# Fitting a minibinder to the ribosomal silencing factor RsfS

A tryptophan set in a loop is the most distinctive residue of this site on clostridial RsfS. The site also includes a second tryptophan, aliphatic and tyrosine side chains, and strands carrying arginines and acidic residues. The binder was a 67-residue miniprotein that faced it mainly with β-strands. All structures and binding outcomes here were computed, not measured.

Target sequence: MQEKELALQATQILYDHRAQDILGLRVAHLTVVTDYLVIASGTNALHVRALQEYLEEELEKKGVVRRRVEGEASGRWVVLDYGSVIVHLFHPEERAYYRLERLWDDGQNRLELPFNEDELVRERV

Starting binder: GEYLVLVKDEDGDTYFFIVEPDGDIIKITVNDSDFDIEVKKDKDMYNAEVKDEDGDKYYFSIAKLPN

Computed backbone of the complex, before any changes:
Amino acid sequence: MQEKELALQATQILYDHRAQDILGLRVAHLTVVTDYLVIASGTNALHVRALQEYLEEELEKKGVVRRRVEGEASGRWVVLDYGSVIVHLFHPEERAYYRLERLWDDGQNRLELPFNEDELVRERV
Amino acid sequence: GEYLVLVKDEDGDTYFFIVEPDGDIIKITVNDSDFDIEVKKDKDMYNAEVKDEDGDKYYFSIAKLPN
């Protein structure tokens, strides 16, 4: 699976499981560590843990195996390493405190998300 | 202040750390290798390439967190 497609699949899975504030960022021009960041919030620590598990399960069904995970014990900031894509799942408090996207969002590098309701007629209003 | 540190090792694995510097030095241990990275207080984000004692390359992205 191509790295951009992987990032978009991750955002779709998170959306399907009711993640909030989902953002995809292309970052290959900013760092050599990865190509894409996916950032999302759960509604509480249990939801963050559930999002991690759903994401891992659904991507594994597609033949995509996670390299590493960090922070899963607390459910407050979980980082999943998929190589070309790094997924950050936040408890709402940590999302608001760190505002991680501010470090990487240059105003022109947001991904077009696969669940964008703007593809319907209301985009034109 | 805390710093976010992303590290990519030579095998392509990525590590994530939140650290407070010891003075002007960020100290990171990855794969049993210790790294001392100089803090650049005038930058919000910067990259570094560092070798361990065996000559293996590590790529760092370092960002100052708010607060």

Each step made substitutions in the current lead, the best binder so far, and was compared with it.

## 1. Y15H

Binder Tyr15, on strand 2, lay against target Arg68. With Y15H, the predicted interface was about as good as the current lead's. Histidine kept that contact and added a hydrogen bond to the arginine, so either ring seemed to serve.

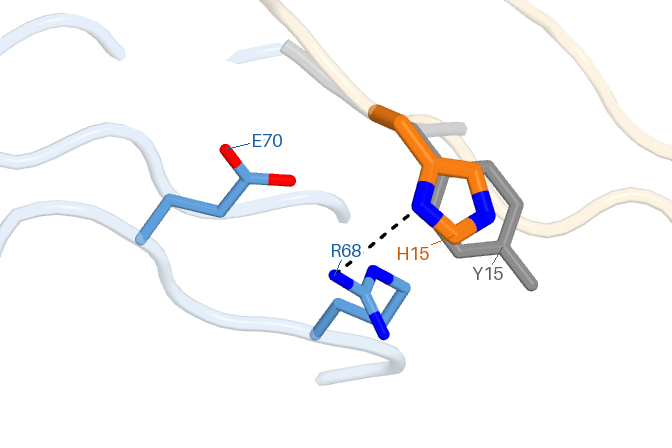
Y15H beside Arg68 and Glu70, with the old side chain gray, the new one orange and target residues blue. The close-ups each come from a single predicted structure, whose polar contacts are dashed; some don't hold up in repeat predictions, and the text doesn't count them.

## 2. G12D/T14Q

Binder Gly12 grazed target Arg67, while Thr14 made backbone hydrogen bonds to Arg68 and Asp81 and leaned on Asp81 and Ile86. The pair was a predicted loss for binding. Gln14 added hydrogen bonds to target Asp81 and Gly83, and Asp12 a backbone bond to Arg67, but binder Phe16 left target Trp77. The extra bonds may not have repaid the lost aromatic packing.

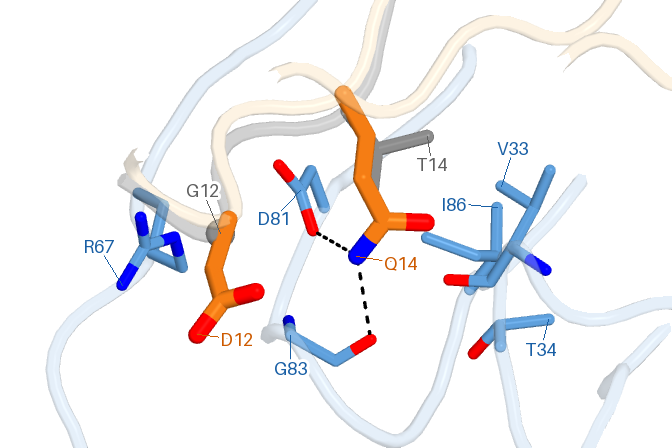
G12D/T14Q near target Val33, Arg67, Asp81, Gly83 and Ile86.

## 3. L6P/K8Q/D13E

Binder Leu6 and Lys8 rested on target Val33, and Asp13 formed a salt bridge with Arg67. The three substitutions gave looser predicted binding, with no reliable placement of the binder. Proline lacks a backbone NH and could have disrupted strand 1, though its effect was not isolated.

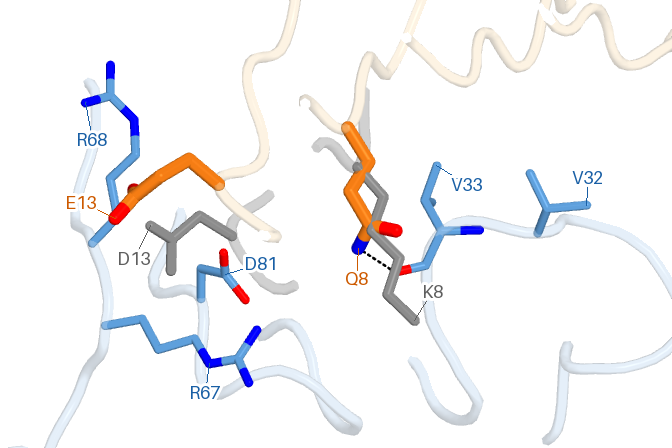
K8Q and D13E near target Val32, Val33, Arg67, Arg68 and Asp81.

## 4. E2M/K8S/D11M

Binder Lys8 covered target Val33, while Glu2 and Asp11, both in loops, only brushed Tyr98 and Arg67. This variant's modelled interface was likely worse than the current lead's, and its position on the target was uncertain. Shortening Lys8 was one possible cause among three.

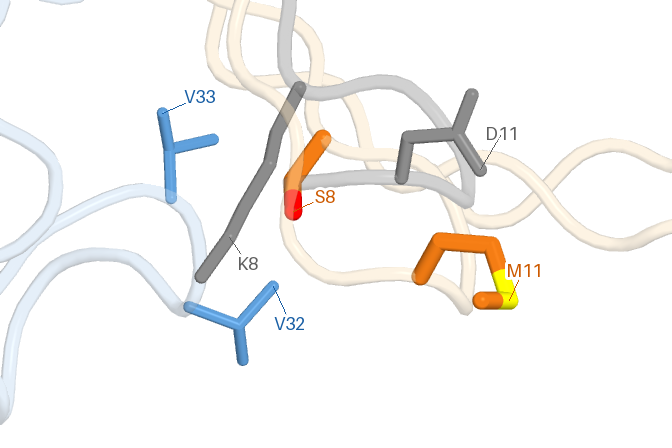
K8S and D11M with target Val32 and Val33.

## 5. Y15H/M45L/S61A

Binder Tyr15 touched target Arg68, Met45 on strand 5 touched Trp104, and Ser61 on strand 6 hydrogen-bonded to Thr31. The combination was predicted to be binding-neutral. His15 bonded to the arginine and Leu45 stayed on the tryptophan. Ala61 could not bond to target Thr31, but binder Asn47 now did, perhaps compensating.

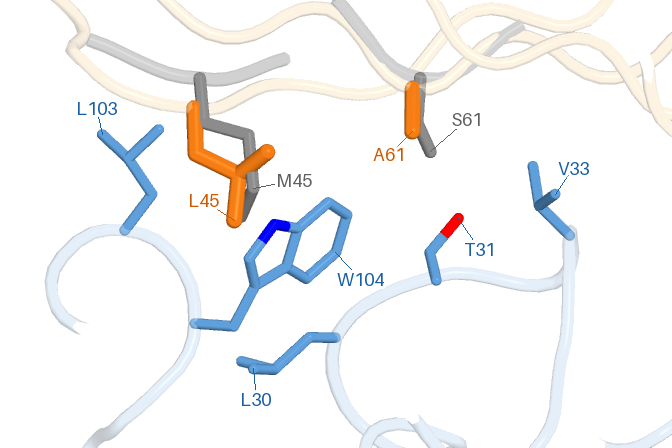
M45L and S61A among target Leu30, Thr31, Val33, Leu103 and Trp104.

## 6. K8T/Y59N/N67K

Binder Lys8 and Tyr59 lay on target Val33 and Val32 respectively, and the terminal Asn67 skimmed Tyr97. Together the substitutions loosened predicted binding and left no convincing docked arrangement. Two shorter, polar side chains probably covered the valines poorly.

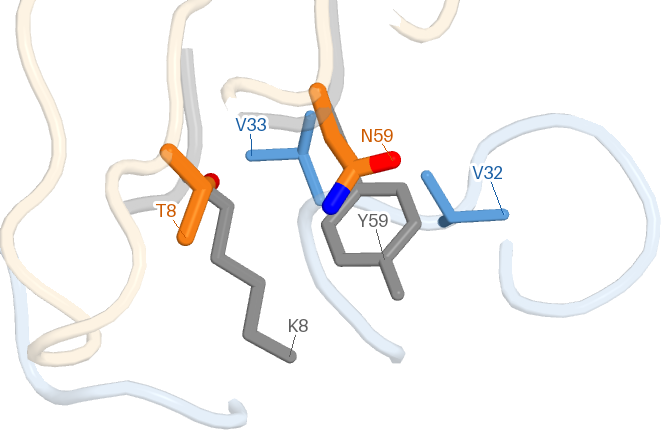
K8T and Y59N beside target Val32 and Val33.

## 7. P66M

Binder Pro66, in the C-terminal tail, sat on target Tyr98. The interface predicted for P66M roughly matched the current lead's. Methionine made only a glancing contact with target Arg102, suggesting that the proline's packing contributed little.

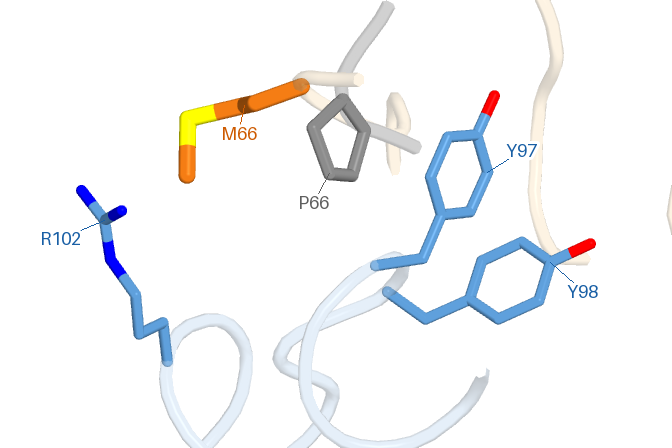
P66M near target Tyr97, Tyr98 and Arg102.

## 8. L4K

Binder Leu4, on strand 1, nestled against target Trp77 and Leu100. L4K was a computed loss for binding, and the complex could not be modelled with confidence. Burying a charge among these nonpolar residues was probably too costly.

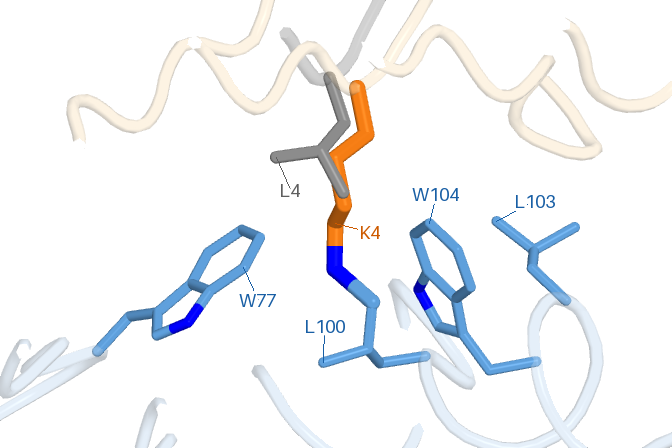
L4K facing target Trp77, Leu100, Leu103 and Trp104.

## 9. L6M

Binder Leu6 touched target Val33. L6M produced tighter predicted binding and became the current lead. Met6 kept the valine and also reached target Trp104, although binder Pro66 slipped off Tyr98. The longer, flexible side chain plausibly filled the space between valine and tryptophan better.

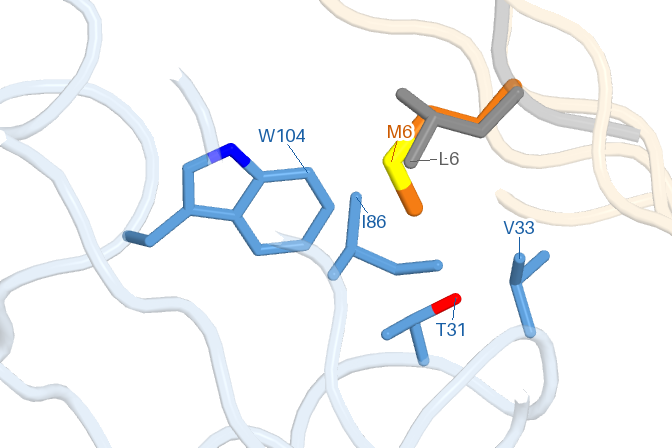
L6M among target Thr31, Val33, Ile86 and Trp104.

## 10. Y15D

The ring of binder Tyr15 still lay along target Arg68. With Y15D, the predicted interface was far worse than the current lead's. Aspartate formed a salt bridge with the arginine but came close to the negatively charged target Glu70, and binder Phe16 lost its backbone hydrogen bond to that glutamate. Repulsion and the missing ring, both avoided with histidine, likely outweighed the salt bridge.

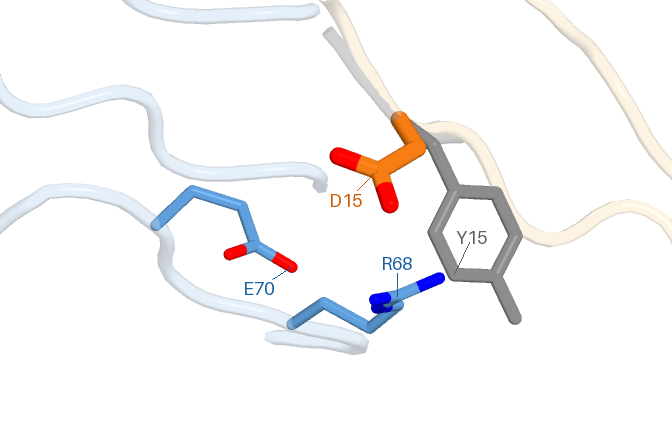
Y15D beside target Arg68 and Glu70.

## 11. I18L

Binder Ile18, on strand 2, contacted target Trp77 and Tyr98. I18L was binding-neutral in the prediction. Leucine touched both rings too, as might be expected of an equally large nonpolar side chain.

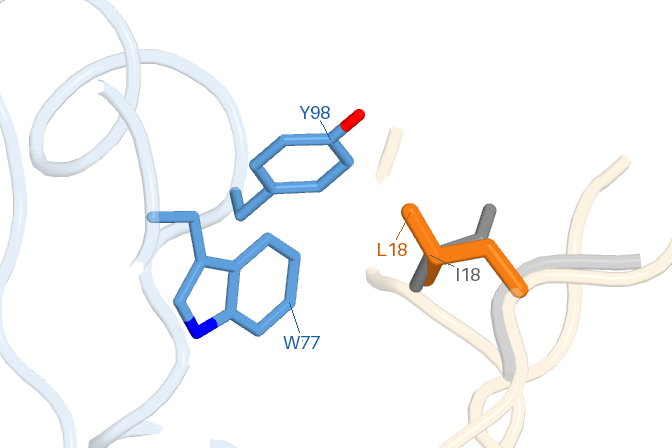
I18L with target Trp77 and Tyr98.

## 12. L4I/E10K/M45L

Binder Leu4 now touched target Trp77 and Met45 touched Trp104, while Glu10 had no lasting partner. The trio tightened predicted binding and became the current lead. Ile4 met target Leu100, Leu103 and Trp104, Leu45 spanned Leu30 and Trp104, and Lys10 stayed free.

Binder Ser61 switched its hydrogen bond from target Thr31 to Trp104, while binder Asn47 bonded to Thr31 and Lys8 to the Val32 backbone. A closer fit around the tryptophan was a plausible cause, but no single substitution could be credited.

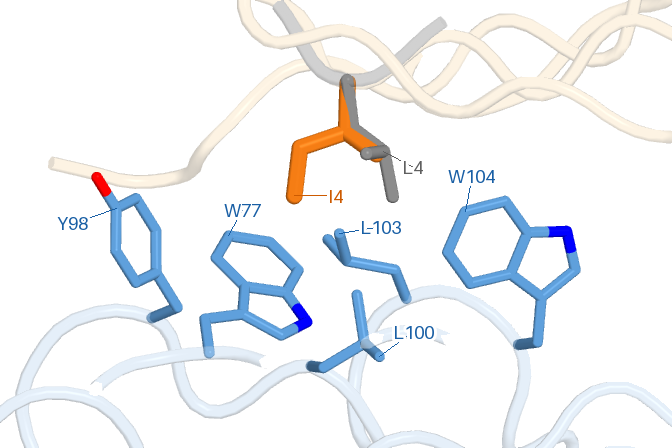
L4I near target Trp77, Tyr98, Leu100, Leu103 and Trp104.

## 13. Y15H/I18L/D32G

Binder Tyr15 lay on target Arg68 and Ile18 on Trp77 and Tyr98, while binder Asp32 had no persistent contact. The modelled interface came out about level with the current lead's. His15 again bonded to the arginine, Leu18 kept only the tyrosine, and Gly32 gained no partner. Both interface substitutions were conservative, which probably limited the effect.

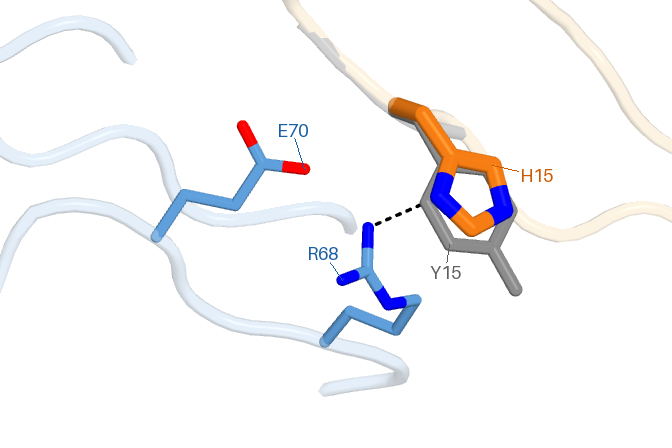
Y15H with target Arg68 and Glu70.

## 14. G12Q/F16K/A63I

Binder Gly12 made a backbone hydrogen bond to target Arg67. Phe16 made one to Glu70 and packed against Trp77 and His88, while Ala63 touched Leu103 and Trp104. This set was a large predicted loss, with no dependable binding arrangement. Replacing a central aromatic ring with a charge was the obvious suspect, though crowding by Ile63 or losing glycine's flexibility could have contributed.

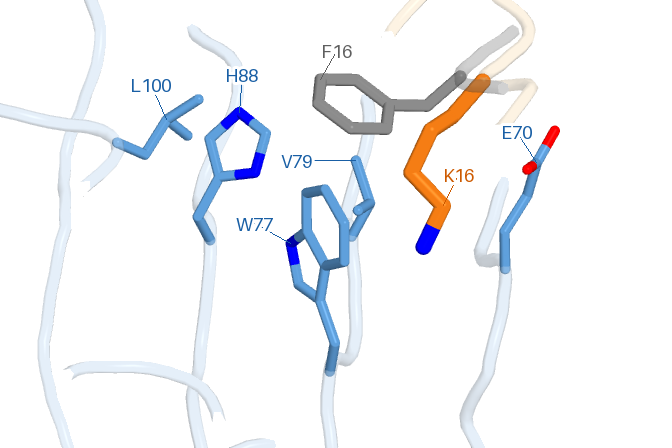
F16K among target Glu70, Trp77, Val79, His88 and Leu100.

## 15. I18L

Binder Ile18 still bridged target Trp77 and Tyr98. On this newer lead, I18L gave equivalent predicted binding. Leucine held only the tyrosine, and binder Ile4 and Ser61 lost their packing and hydrogen bond, respectively, with target Trp104. The contacts did not explain why this cost so little.

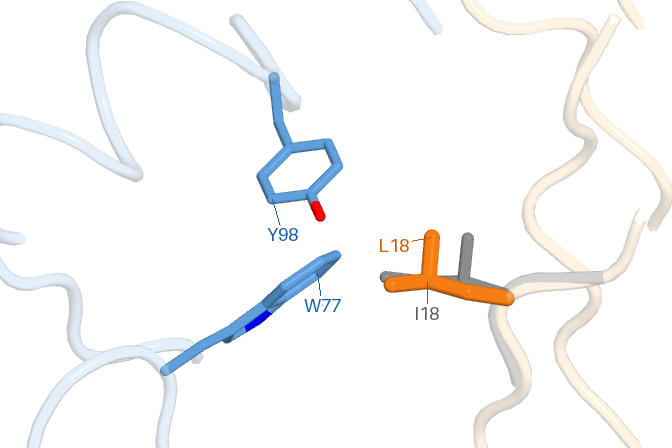
I18L beside target Trp77 and Tyr98.

## 16. I4A/E20K

Binder Ile4 touched target Leu100, Leu103 and Trp104, and Glu20 had no stable contact. The pair's predicted interface was likely better than the current lead's, so it was carried forward. Ala4 kept only the tryptophan and Lys20 found no partner, but binder Phe16 gained target Trp104, Leu65 gained Leu103, and Ser61 settled against Thr31. The smaller side chain may have let its neighbors approach, although the charge reversal could also have mattered.

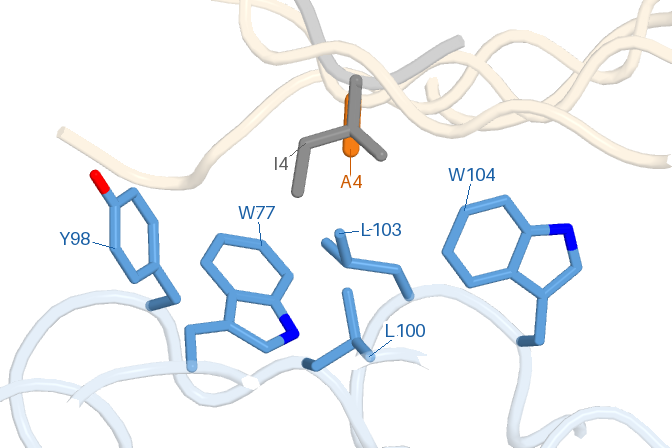
I4A near target Trp77, Tyr98, Leu100, Leu103 and Trp104.

## 17. V7L/K8A

Binder Val7 hardly reached target Val33, whereas Lys8 lay across it and hydrogen-bonded to the Val32 backbone. The pair was a large loss for predicted binding. Leu7 remained marginal, and Ala8 touched Val33 without the hydrogen bond. Binder Asn47 also lost target Thr31, and Ala4 lost Trp104. Lys8 may have anchored this loop, since every variant replacing it did worse, but it was never changed alone.

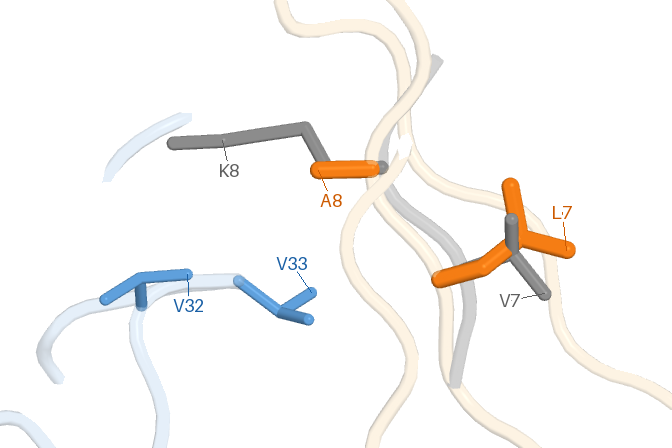
V7L/K8A beside target Val32 and Val33.

## 18. G12D/T14F/K64Q

Binder Thr14 still bonded through its backbone to target Arg68 and Asp81 and touched Ile86. Gly12 was just within reach of Arg67 and Asp81, as Lys64 was of Leu103. The substitutions produced looser predicted binding. Phe14 kept the backbone bonds and added target Val33 and Val79, while Asp12 and Gln64 stayed peripheral, so the contacts offered no clear cause. As in step 2, a larger residue 14 came with G12D, and either could have been responsible.

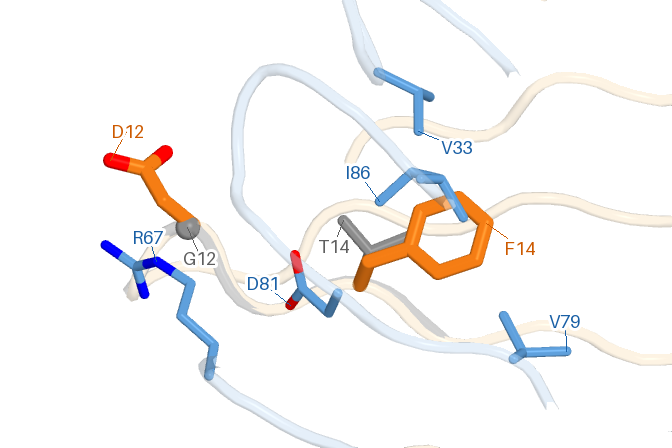
G12D and T14F near target Val33, Arg67, Val79, Asp81 and Ile86.

## 19. S61A

Binder Ser61 touched target Thr31 and hydrogen-bonded to Trp104. The interface computed for S61A was about equal to the current lead's. Alanine packed against the tryptophan instead, while binder Ala4 and Phe16 lost contact with it. The hydroxyl appeared dispensable.

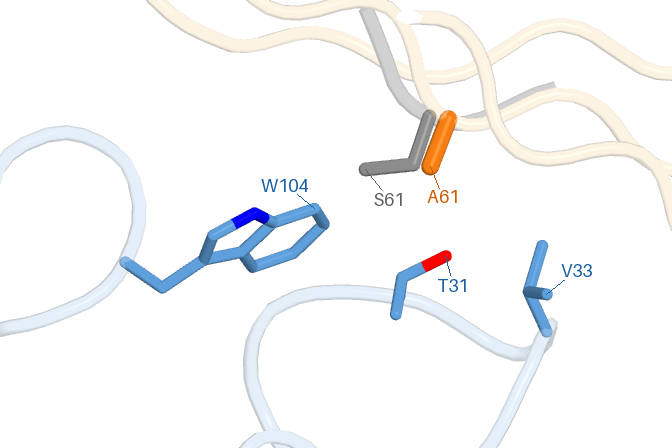
S61A among target Thr31, Val33 and Trp104.

## What the predictions favor on RsfS

The best design overall came from step 16 and was predicted to bind far better than the start, with a confidently modelled interface. It carried L4A/L6M/E10K/E20K/M45L.

Final binder: GEYAVMVKDKDGDTYFFIVKPDGDIIKITVNDSDFDIEVKKDKDLYNAEVKDEDGDKYYFSIAKLPN

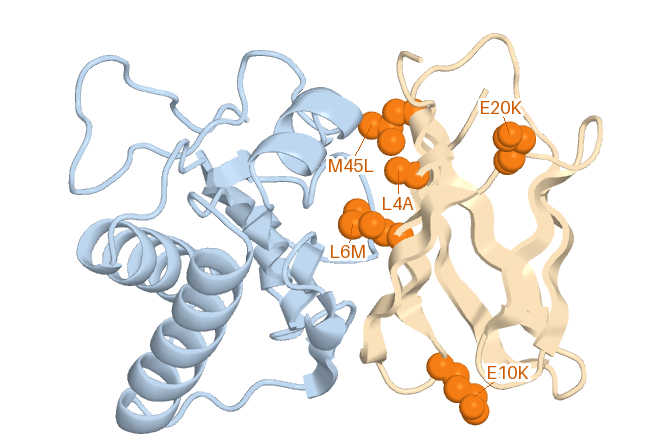
The final complex, with the target pale blue, the binder pale orange and side chains that differ from the start as orange spheres.

The predictions favor surrounding target Trp104 with mostly nonpolar side chains: methionine at binder position 6, phenylalanine at 16, leucine at 45, alanine at 4 and 63, and serine or alanine at 61. Isoleucine or leucine at 18 suits the target's Trp77 and Tyr98 patch.

They also favor keeping binder strand 2 paired with the target through backbone hydrogen bonds from Thr14 and Phe16, with Asp13 facing target Arg67 and tyrosine or histidine at 15 over Arg68. Along the target loop from Leu30 to Val33, the best model retains binder Lys8, Asn47 and Tyr59.

The clearest things to avoid are lysine at binder position 4 and aspartate at 15. Proline in strand 1, a charge at 16, replacing Lys8, and enlarging residue 14 alongside G12D also looked unfavorable, though each was seen only in combination. An added hydrogen bond or salt bridge was no guarantee of better predicted binding.